The target is the addiction module toxin RelE from Mucilaginibacter.

Target sequence (residues cited without a prefix): MYRLVVLKSAAEDIKESAKWYEEQKEGLGKRFKSQVLHKLNNVQRNPLLYAVKFSEQFRFAQVDVFPFLIVFEIVGDEVRVNSVFHTSRNPSRF

Starting antibody Fv (heavy chain H: and light chain L:, each numbered sequentially): VH: QVQLVQSGAEVRKPGASVKVSCKASGDYSNTYLISWVRQAPGQGLEWMGSIIVFIDDIAYAQKFQGRVTITADESTSTAYMELSSLRSEDTAIYYCARANIFSGSLDSWGKGTLVTVSS VL: DIQMTQSPSTLSASIGDRVTITCRASEGIYNDLAWYQQKPGKAPKLLIYKASILHSGAPSRFSGSGSGTDFTLTISSLQPDDFATYYCQQVYNPPLTFGGGTKLEIK

Every structure and binding effect described here is a computed prediction, and none has been measured.

## A hydroxyl at H:54

H:F54, in CDR-H2, rests against the target's V6, A11, L37 and L40. What does the replacement H:F54→Y do?

The mutant underperforms the starting design in silico. The antibody settles into a different pose, with the tyrosine against L4 and V6. A hydroxyl is costly to bury without a partner, which may explain why the ring leaves this nonpolar patch. The starting design remains the incumbent, the best so far.

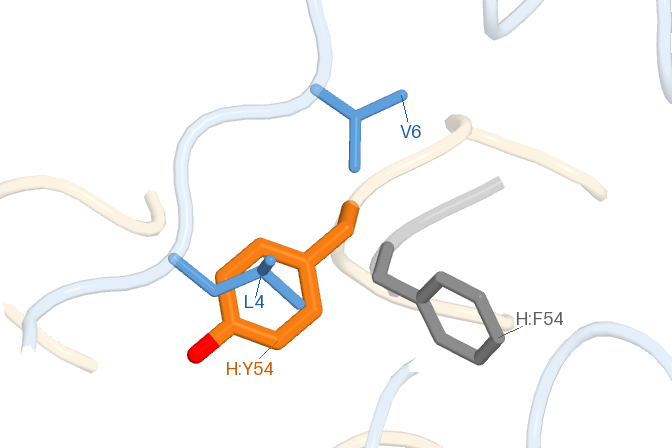
H:F54→Y near target L4 and V6, with the old binder laid onto the new pose, the old side chain gray, the new one orange and target residues blue. Only one of the repeated predictions is pictured each time, with dashes for its possible hydrogen bonds; the description keeps to bonds found in a majority of the models.

## A ring at H:55

Next door, H:I55 lies against I14, K33 and L37, and its backbone hydrogen-bonds to K33. How does H:I55→Y fare?

In silico it underperforms by a wide margin and is dropped. The complex cannot be modelled reliably, so the tyrosine's contacts are unknown. Plausibly, the space between these helical residues suits a compact, branched side chain better than a long, polar-tipped ring.

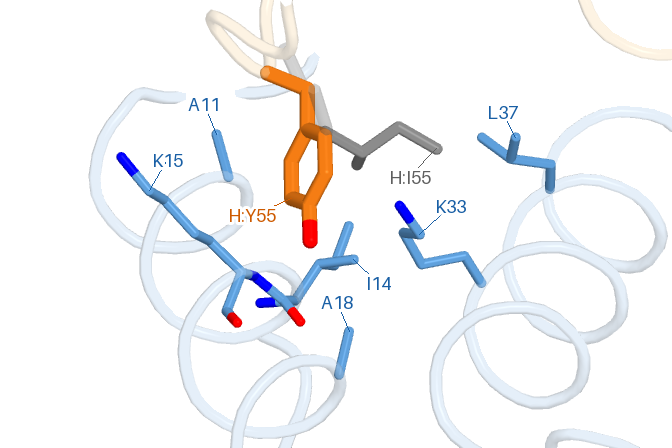
H:I55→Y with target A11, I14, K15, A18, K33 and L37.

## Threonine at H:59

H:A59, further along CDR-H2, makes no lasting contact with the target. Does H:A59→T matter?

This mutant outperforms the incumbent in silico and takes its place. The threonine forms a hydrogen bond with K30. Its hydroxyl can accept a bond from the lysine, as alanine's methyl cannot, and that is the likely source of the gain.

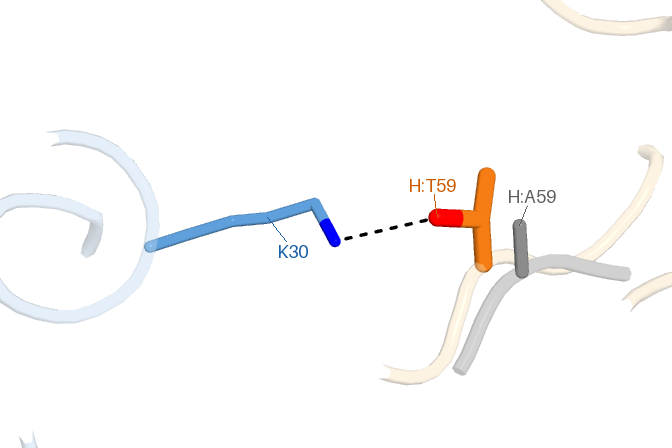
H:A59→T with target K30.

## Across the heavy-chain loops

H:N30 hydrogen-bonds to the backbone of V6, and the backbone of H:I58 bonds to K30. H:I55 sits among I14, K33 and L37, while H:F102 in CDR-H3 covers L4, L40, N41 and Q44. What follows from H:N30→Q/H:I55→L/H:I58→Y/H:F102→E?

The mutant underperforms badly in silico, and no trustworthy binding mode emerges. Putting a carboxylate against two leucines is a reasonable suspect, but the blame cannot be divided among these replacements. The incumbent stays.

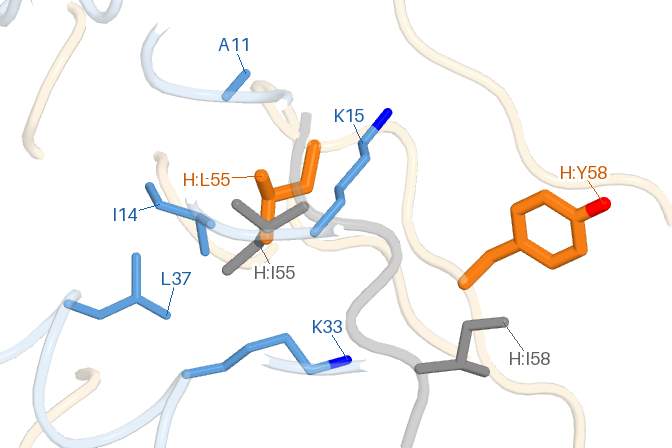
H:I55→L and H:I58→Y with target A11, I14, K15, K33 and L37.

## Smaller side chains

H:I52 in CDR-H2 and H:I101 in CDR-H3 only graze L37. H:N100 and H:L106, also in CDR-H3, have no stable target contact. What is the effect of H:I52→V/H:N100→G/H:I101→V/H:L106→G?

Together they outperform the incumbent in silico, and all are carried forward. H:V101 now sits firmly against L37, H:V52 still just brushes it, and neither glycine engages the target. Trimming may let CDR-H3 settle closer to the helix, though no single replacement can be credited.

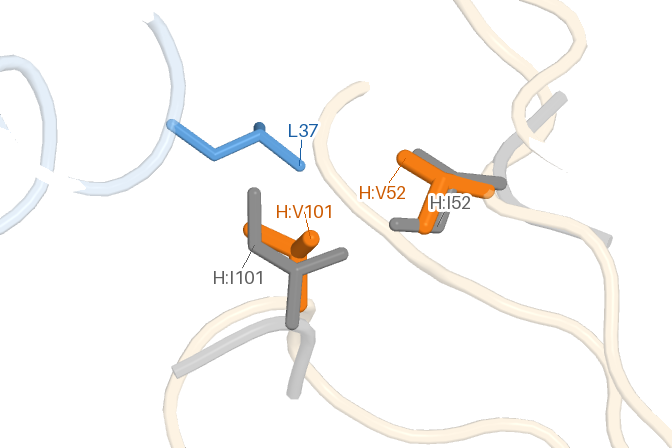
H:I101→V and H:I52→V with target L37.

## Leucine at H:102

In the new incumbent, H:F102 touches L4, L37, L40, N41 and Q44. How does H:F102→L, another hydrophobic side chain, compare?

It underperforms heavily in silico and is not kept. Leucine retains L4, N41 and Q44 but misses L37 and L40, and H:F54 loses L37 as well. Hydrophobicity alone seems insufficient here, since the ring's length and flat face probably help it reach the helix's leucines.

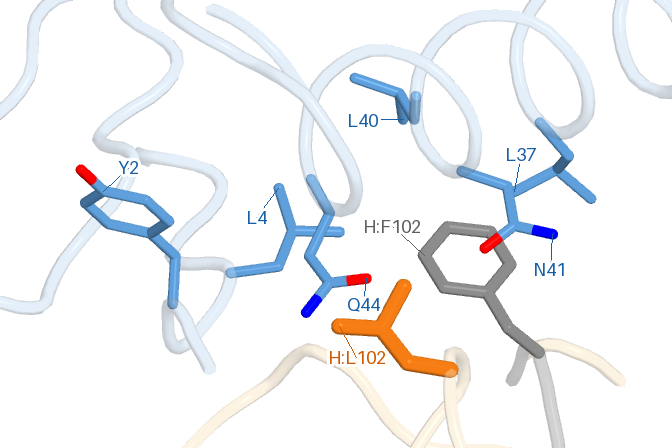
H:F102→L with target Y2, L4, L37, L40, N41 and Q44.

## Arginines in CDR-H2

H:D57 makes a salt bridge with K30 and leans on K33. H:I55 contacts I14, K33 and L37, the backbone of H:I58 bonds to K30, and H:F102 spans L4 and the helix from L37 to Q44. Where does H:I55→R/H:D57→N/H:I58→R/H:F102→V lead?

The mutant underperforms by far in silico, leaving the incumbent in place. Its placement on the target is too uncertain to read. Adding positive charge and removing an acid beside the target's lysines should be unfavorable, and shrinking H:102 may add to the damage.

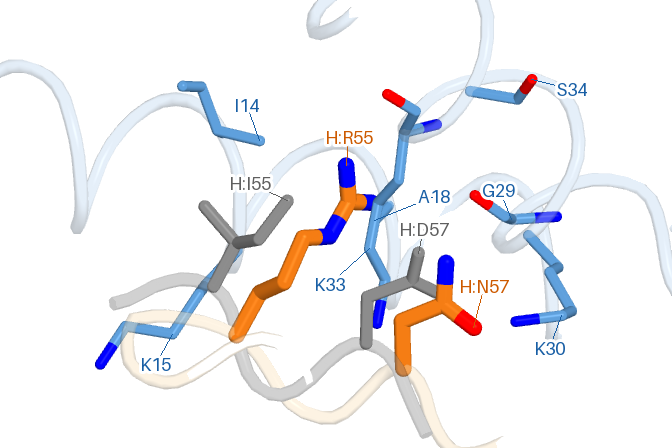
H:I55→R and H:D57→N, laid onto the earlier design's pose, with target residues including I14, K15, K30 and K33.

## A position in CDR-L1

L:I29 has no persistent contact with the target. What happens with L:I29→V?

The mutant roughly ties the incumbent in silico and is not adopted. Valine does not engage the target either, so losing one carbon here apparently leaves the interface undisturbed.

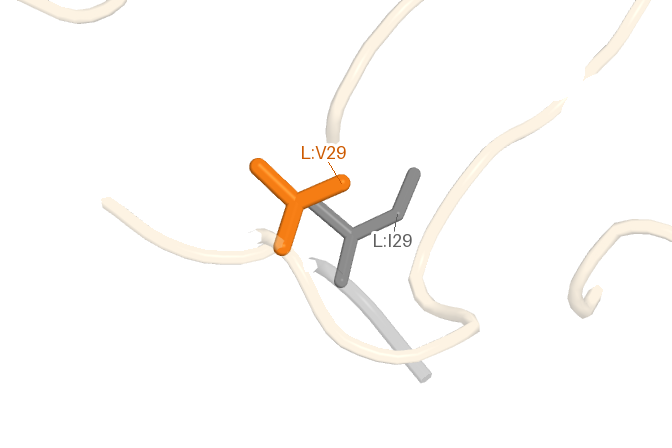
L:I29→V, with no target residue close enough to draw.

## Lysine at H:59

H:T59 hydrogen-bonds to K30. What does the longer polar side chain of H:T59→K bring?

A large loss follows: the mutant underperforms in silico and is discarded. The new lysine merely skims S34. The bond from H:59 to K30 is gone, along with the H:D57 salt bridge and the H:I58 backbone bond to that residue. Repulsion between the two lysines probably pushes K30 away from all these partners.

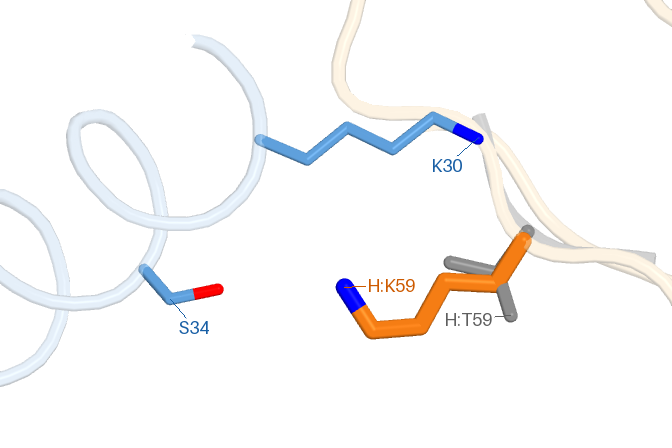
H:T59→K with target K30 and S34.

## Replacements in both chains

The backbones of H:D56 and H:I58 bond to K33 and K30, respectively. H:F102 meets L4, L37, L40, N41 and Q44, and L:K50 in CDR-L2 sits near the similarly charged R45. What is the net effect of H:D56→E/H:I58→L/H:F102→L/L:K50→N?

In silico, the combination strongly underperforms the incumbent, which stays. Much of it looks favorable: both backbone bonds survive, H:E56 reaches K15, H:D57 gains a salt bridge with K33, and L:N50 brushes R45 without a charge clash. But H:L102 holds only N41 and Q44. That replacement was very costly alone, and the polar gains apparently cannot make up for it.

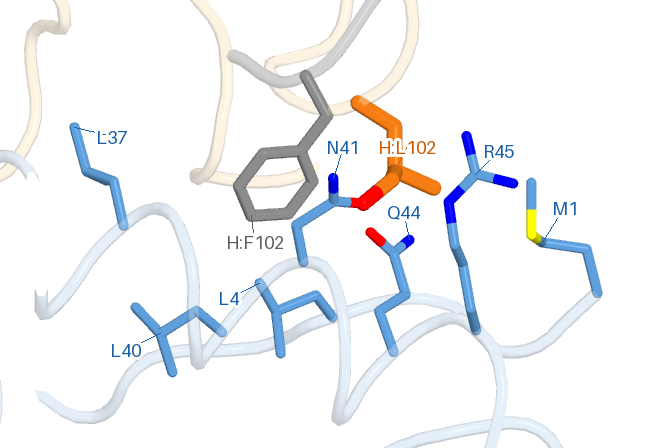
H:F102→L with target M1, L4, L37, L40, N41, Q44 and R45.

## Tyrosine at H:102

H:F102 lies among both nonpolar residues (L4, L37, L40) and polar ones (N41, Q44). How does this mixed surface receive H:F102→Y?

The mutant underperforms severely in silico and is set aside. Tyrosine gives up all of those contacts and lies against M1 and R45 instead. The ring's tip probably needs to point toward the leucines, where a hydroxyl would find neither room nor a partner.

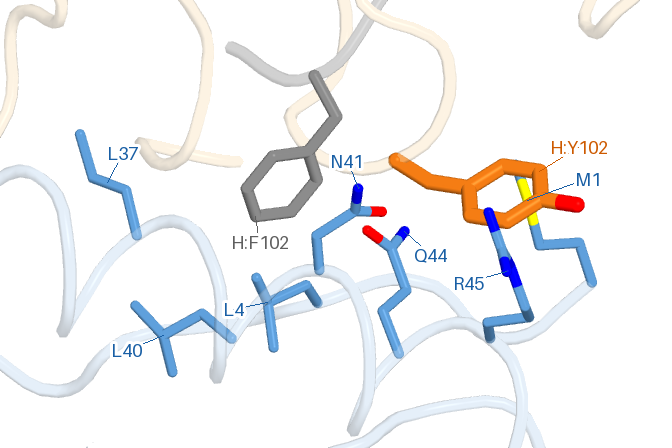
H:F102→Y with target M1, L4, L37, L40, N41, Q44 and R45.

## Threonines, a ring and a charge

H:S29 in CDR-H1 lightly touches R3 and L4, and H:G104 in CDR-H3 has no regular target partner. H:D57 pairs with K30 and leans on K33, and the H:I58 backbone bonds to K30. What comes of H:S29→F/H:D57→T/H:I58→T/H:G104→K?

This mutant underperforms in silico, so the incumbent holds. Of the new residues only H:T57 engages the target, by a hydrogen bond to K33. H:Y28 gains V5 and H:F54 gains I14 and L40, while H:T31 loses L4 and the H:D56 backbone loses K33. Positions H:57 to H:59 all release K30, which may outweigh the added nonpolar contact.

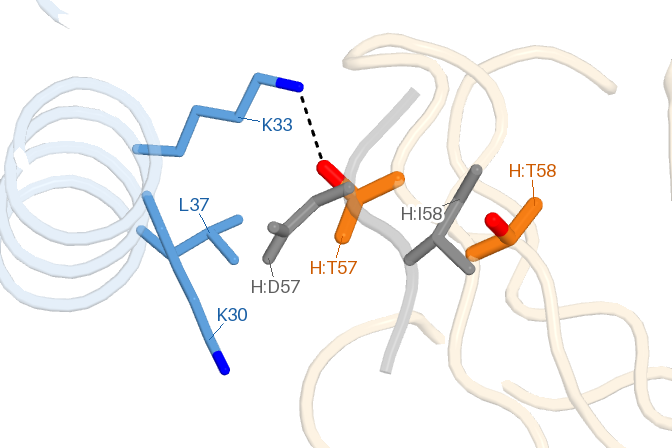
H:D57→T and H:I58→T with target K30, K33 and L37.

## A methyl at H:106

H:G106, in CDR-H3, does not contact the target consistently. Does H:G106→A change anything?

In silico the two are about level, and the incumbent keeps its glycine. Alanine finds no target partner either. The position seems to accept a methyl group, which suggests that glycine's special flexibility is not essential here.

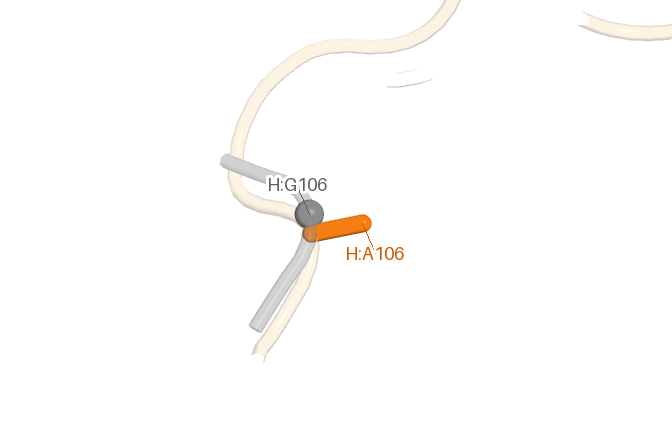
H:G106→A, with no target residue close enough to draw.

## Returning to H:55

The incumbent has acquired H:T59 and a trimmed CDR-H3 since H:55 was first varied, and H:I55 still contacts I14, K33 and L37. How does H:I55→Y behave in this setting?

Once more it underperforms greatly in silico and is rejected, with no dependable model of the complex. The same result in two backgrounds suggests a local mismatch between tyrosine and this site.

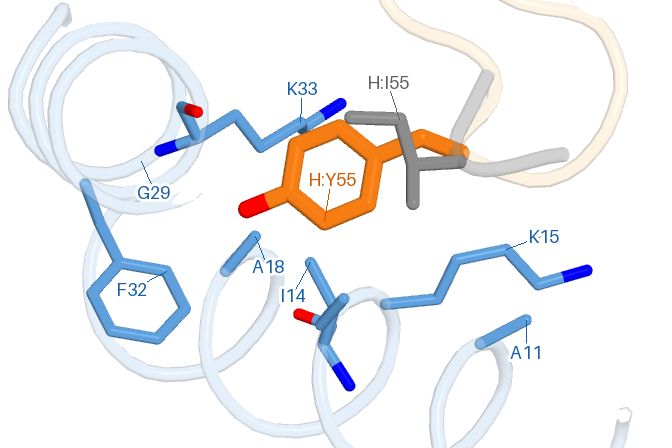
H:I55→Y, laid onto the earlier design's pose, with target residues including A11, I14, K15 and K33.

## Shifting polarity in CDR-H2

H:I55 nestles among I14, K33 and L37, while the H:I58 backbone and H:T59 both bond to K30. What does H:I55→Q/H:I58→E/H:T59→V yield?

The mutant underperforms the incumbent by a long way in silico and is dropped. Its pose is too doubtful to show whether the glutamate finds a lysine. Glutamine brings a polar group to a largely nonpolar site, and valine lacks threonine's hydroxyl, so either could contribute.

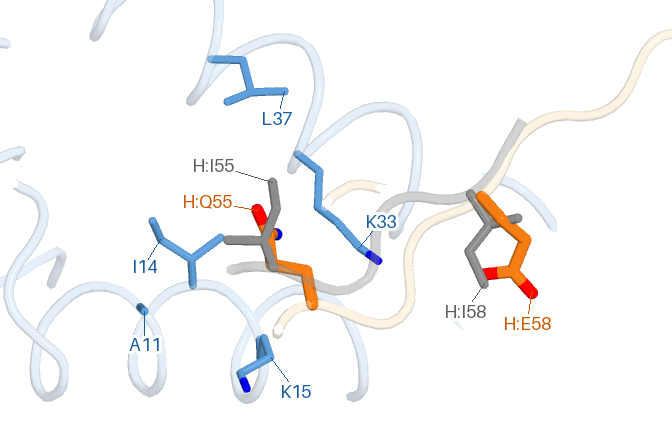
H:I55→Q and H:I58→E, laid onto the earlier design's pose, with target A11, I14, K15, K33 and L37.

## CDR-H1 together with CDR-H3

H:T31 in CDR-H1 lies on L4 and V6, in the target's strand. H:L33 and H:G104 make no sustained target contact. How does H:T31→I/H:L33→Q/H:G104→K turn out?

It outperforms the incumbent in silico and becomes the new one. H:I31 rests on V6 alone, H:F54 picks up A11, and neither H:Q33 nor H:K104 engages the target. A more hydrophobic neighbor for V6 may help, but the contacts explain the gain only weakly, and no replacement is isolated.

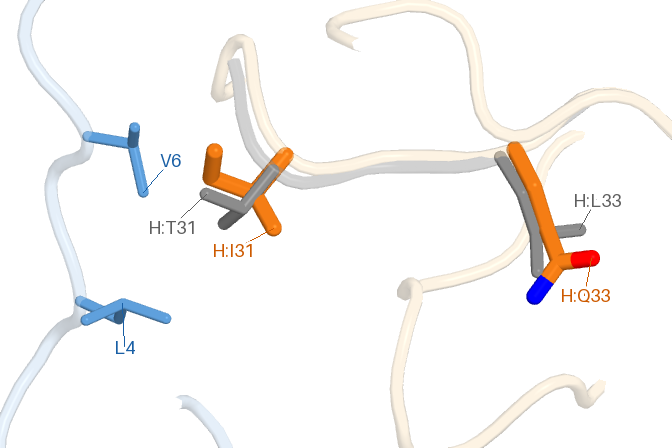
H:T31→I and H:L33→Q with target L4 and V6.

## Histidine at H:102

H:I31 now touches V6, the H:D56 backbone bonds to K33, and H:F102 covers L4, L40, N41 and Q44. What results from H:I31→V/H:D56→E/H:F102→H?

In silico this mutant underperforms, and the incumbent stands. H:V31 touches L4 and V6, and H:E56 trades the K33 bond for contact with K15. H:H102 hydrogen-bonds to N41 but leaves L4, L40 and Q44. Elsewhere, H:V52 takes over L37 from H:V101, and H:F54 loses A11. The polar ring's bond may be poor payment for the lost packing, though the other replacements could share the cost.

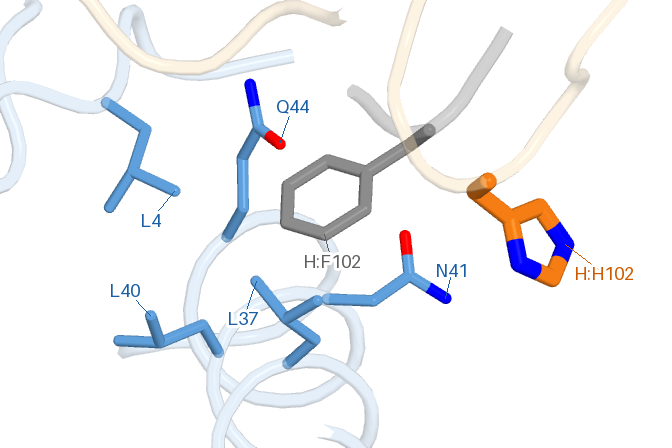
H:F102→H with target L4, L37, L40, N41 and Q44.

## Threonines in CDR-H1 and CDR-H2

H:I31 sits on V6, H:D57 bridges to K30 while touching K33, and the H:I58 backbone bonds to K30. How does H:I31→T/H:D57→T/H:I58→T compare?

The mutant underperforms sharply in silico and is not retained. H:T31 bonds to the L4 backbone and touches V5 and V6, but H:T57 hardly reaches K33 and H:T58 disengages. H:I55 loses K15, H:D56 loses K33 and H:T59 loses K30. Both mutants with threonines at H:57 and H:58 let go of K30, which points to that network as the likely cause.

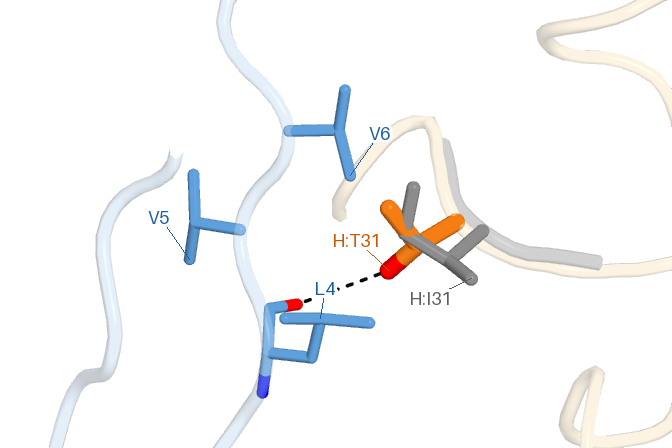
H:I31→T with target L4, V5 and V6.

## What this target wants

The best design carries H:T31→I/H:L33→Q/H:I52→V/H:A59→T/H:N100→G/H:I101→V/H:G104→K/H:L106→G. It far outperforms the starting design in silico, and its interface is modelled with confidence.

Its sequence is: VH: QVQLVQSGAEVRKPGASVKVSCKASGDYSNIYQISWVRQAPGQGLEWMGSIVVFIDDITYAQKFQGRVTITADESTSTAYMELSSLRSEDTAIYYCARAGVFSKSGDSWGKGTLVTVSS VL: DIQMTQSPSTLSASIGDRVTITCRASEGIYNDLAWYQQKPGKAPKLLIYKASILHSGAPSRFSGSGSGTDFTLTISSLQPDDFATYYCQQVYNPPLTFGGGTKLEIK

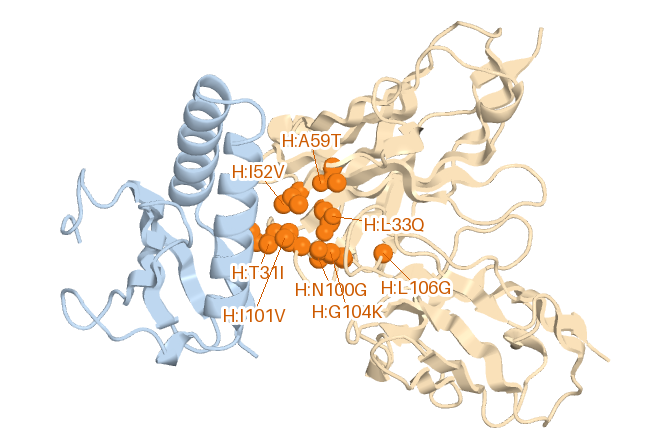
The whole final complex, with the target pale blue, the binder pale orange and side chains that differ from the start as orange spheres.

The predictions favor a nonpolar core built by the heavy chain. Keep phenylalanine at H:54, against V6, A11 and L37, and at H:102, against L4, L40, N41 and Q44. Keep isoleucine at H:55, among I14, K15, K33 and L37. Branched hydrophobic residues at H:31 and H:101 fit against V6 and L37, although their benefit appears only in combinations.

Around that core, the predictions favor acids and hydrogen-bond acceptors facing the target's lysines. H:D57, the H:I58 backbone and H:T59 hold K30, and the backbones of H:I55 and H:D56 hold K33. Framework residue H:E74 pairs with K15 and H:N30 bonds to the V6 backbone, though neither is tested alone.

They disfavor tyrosine at H:54, H:55 or H:102, smaller or more polar residues at H:102, positive charge near K30, and changes that release that lysine. Conservative replacements at L:29 and H:106, which do not engage the target, make little difference to predicted binding.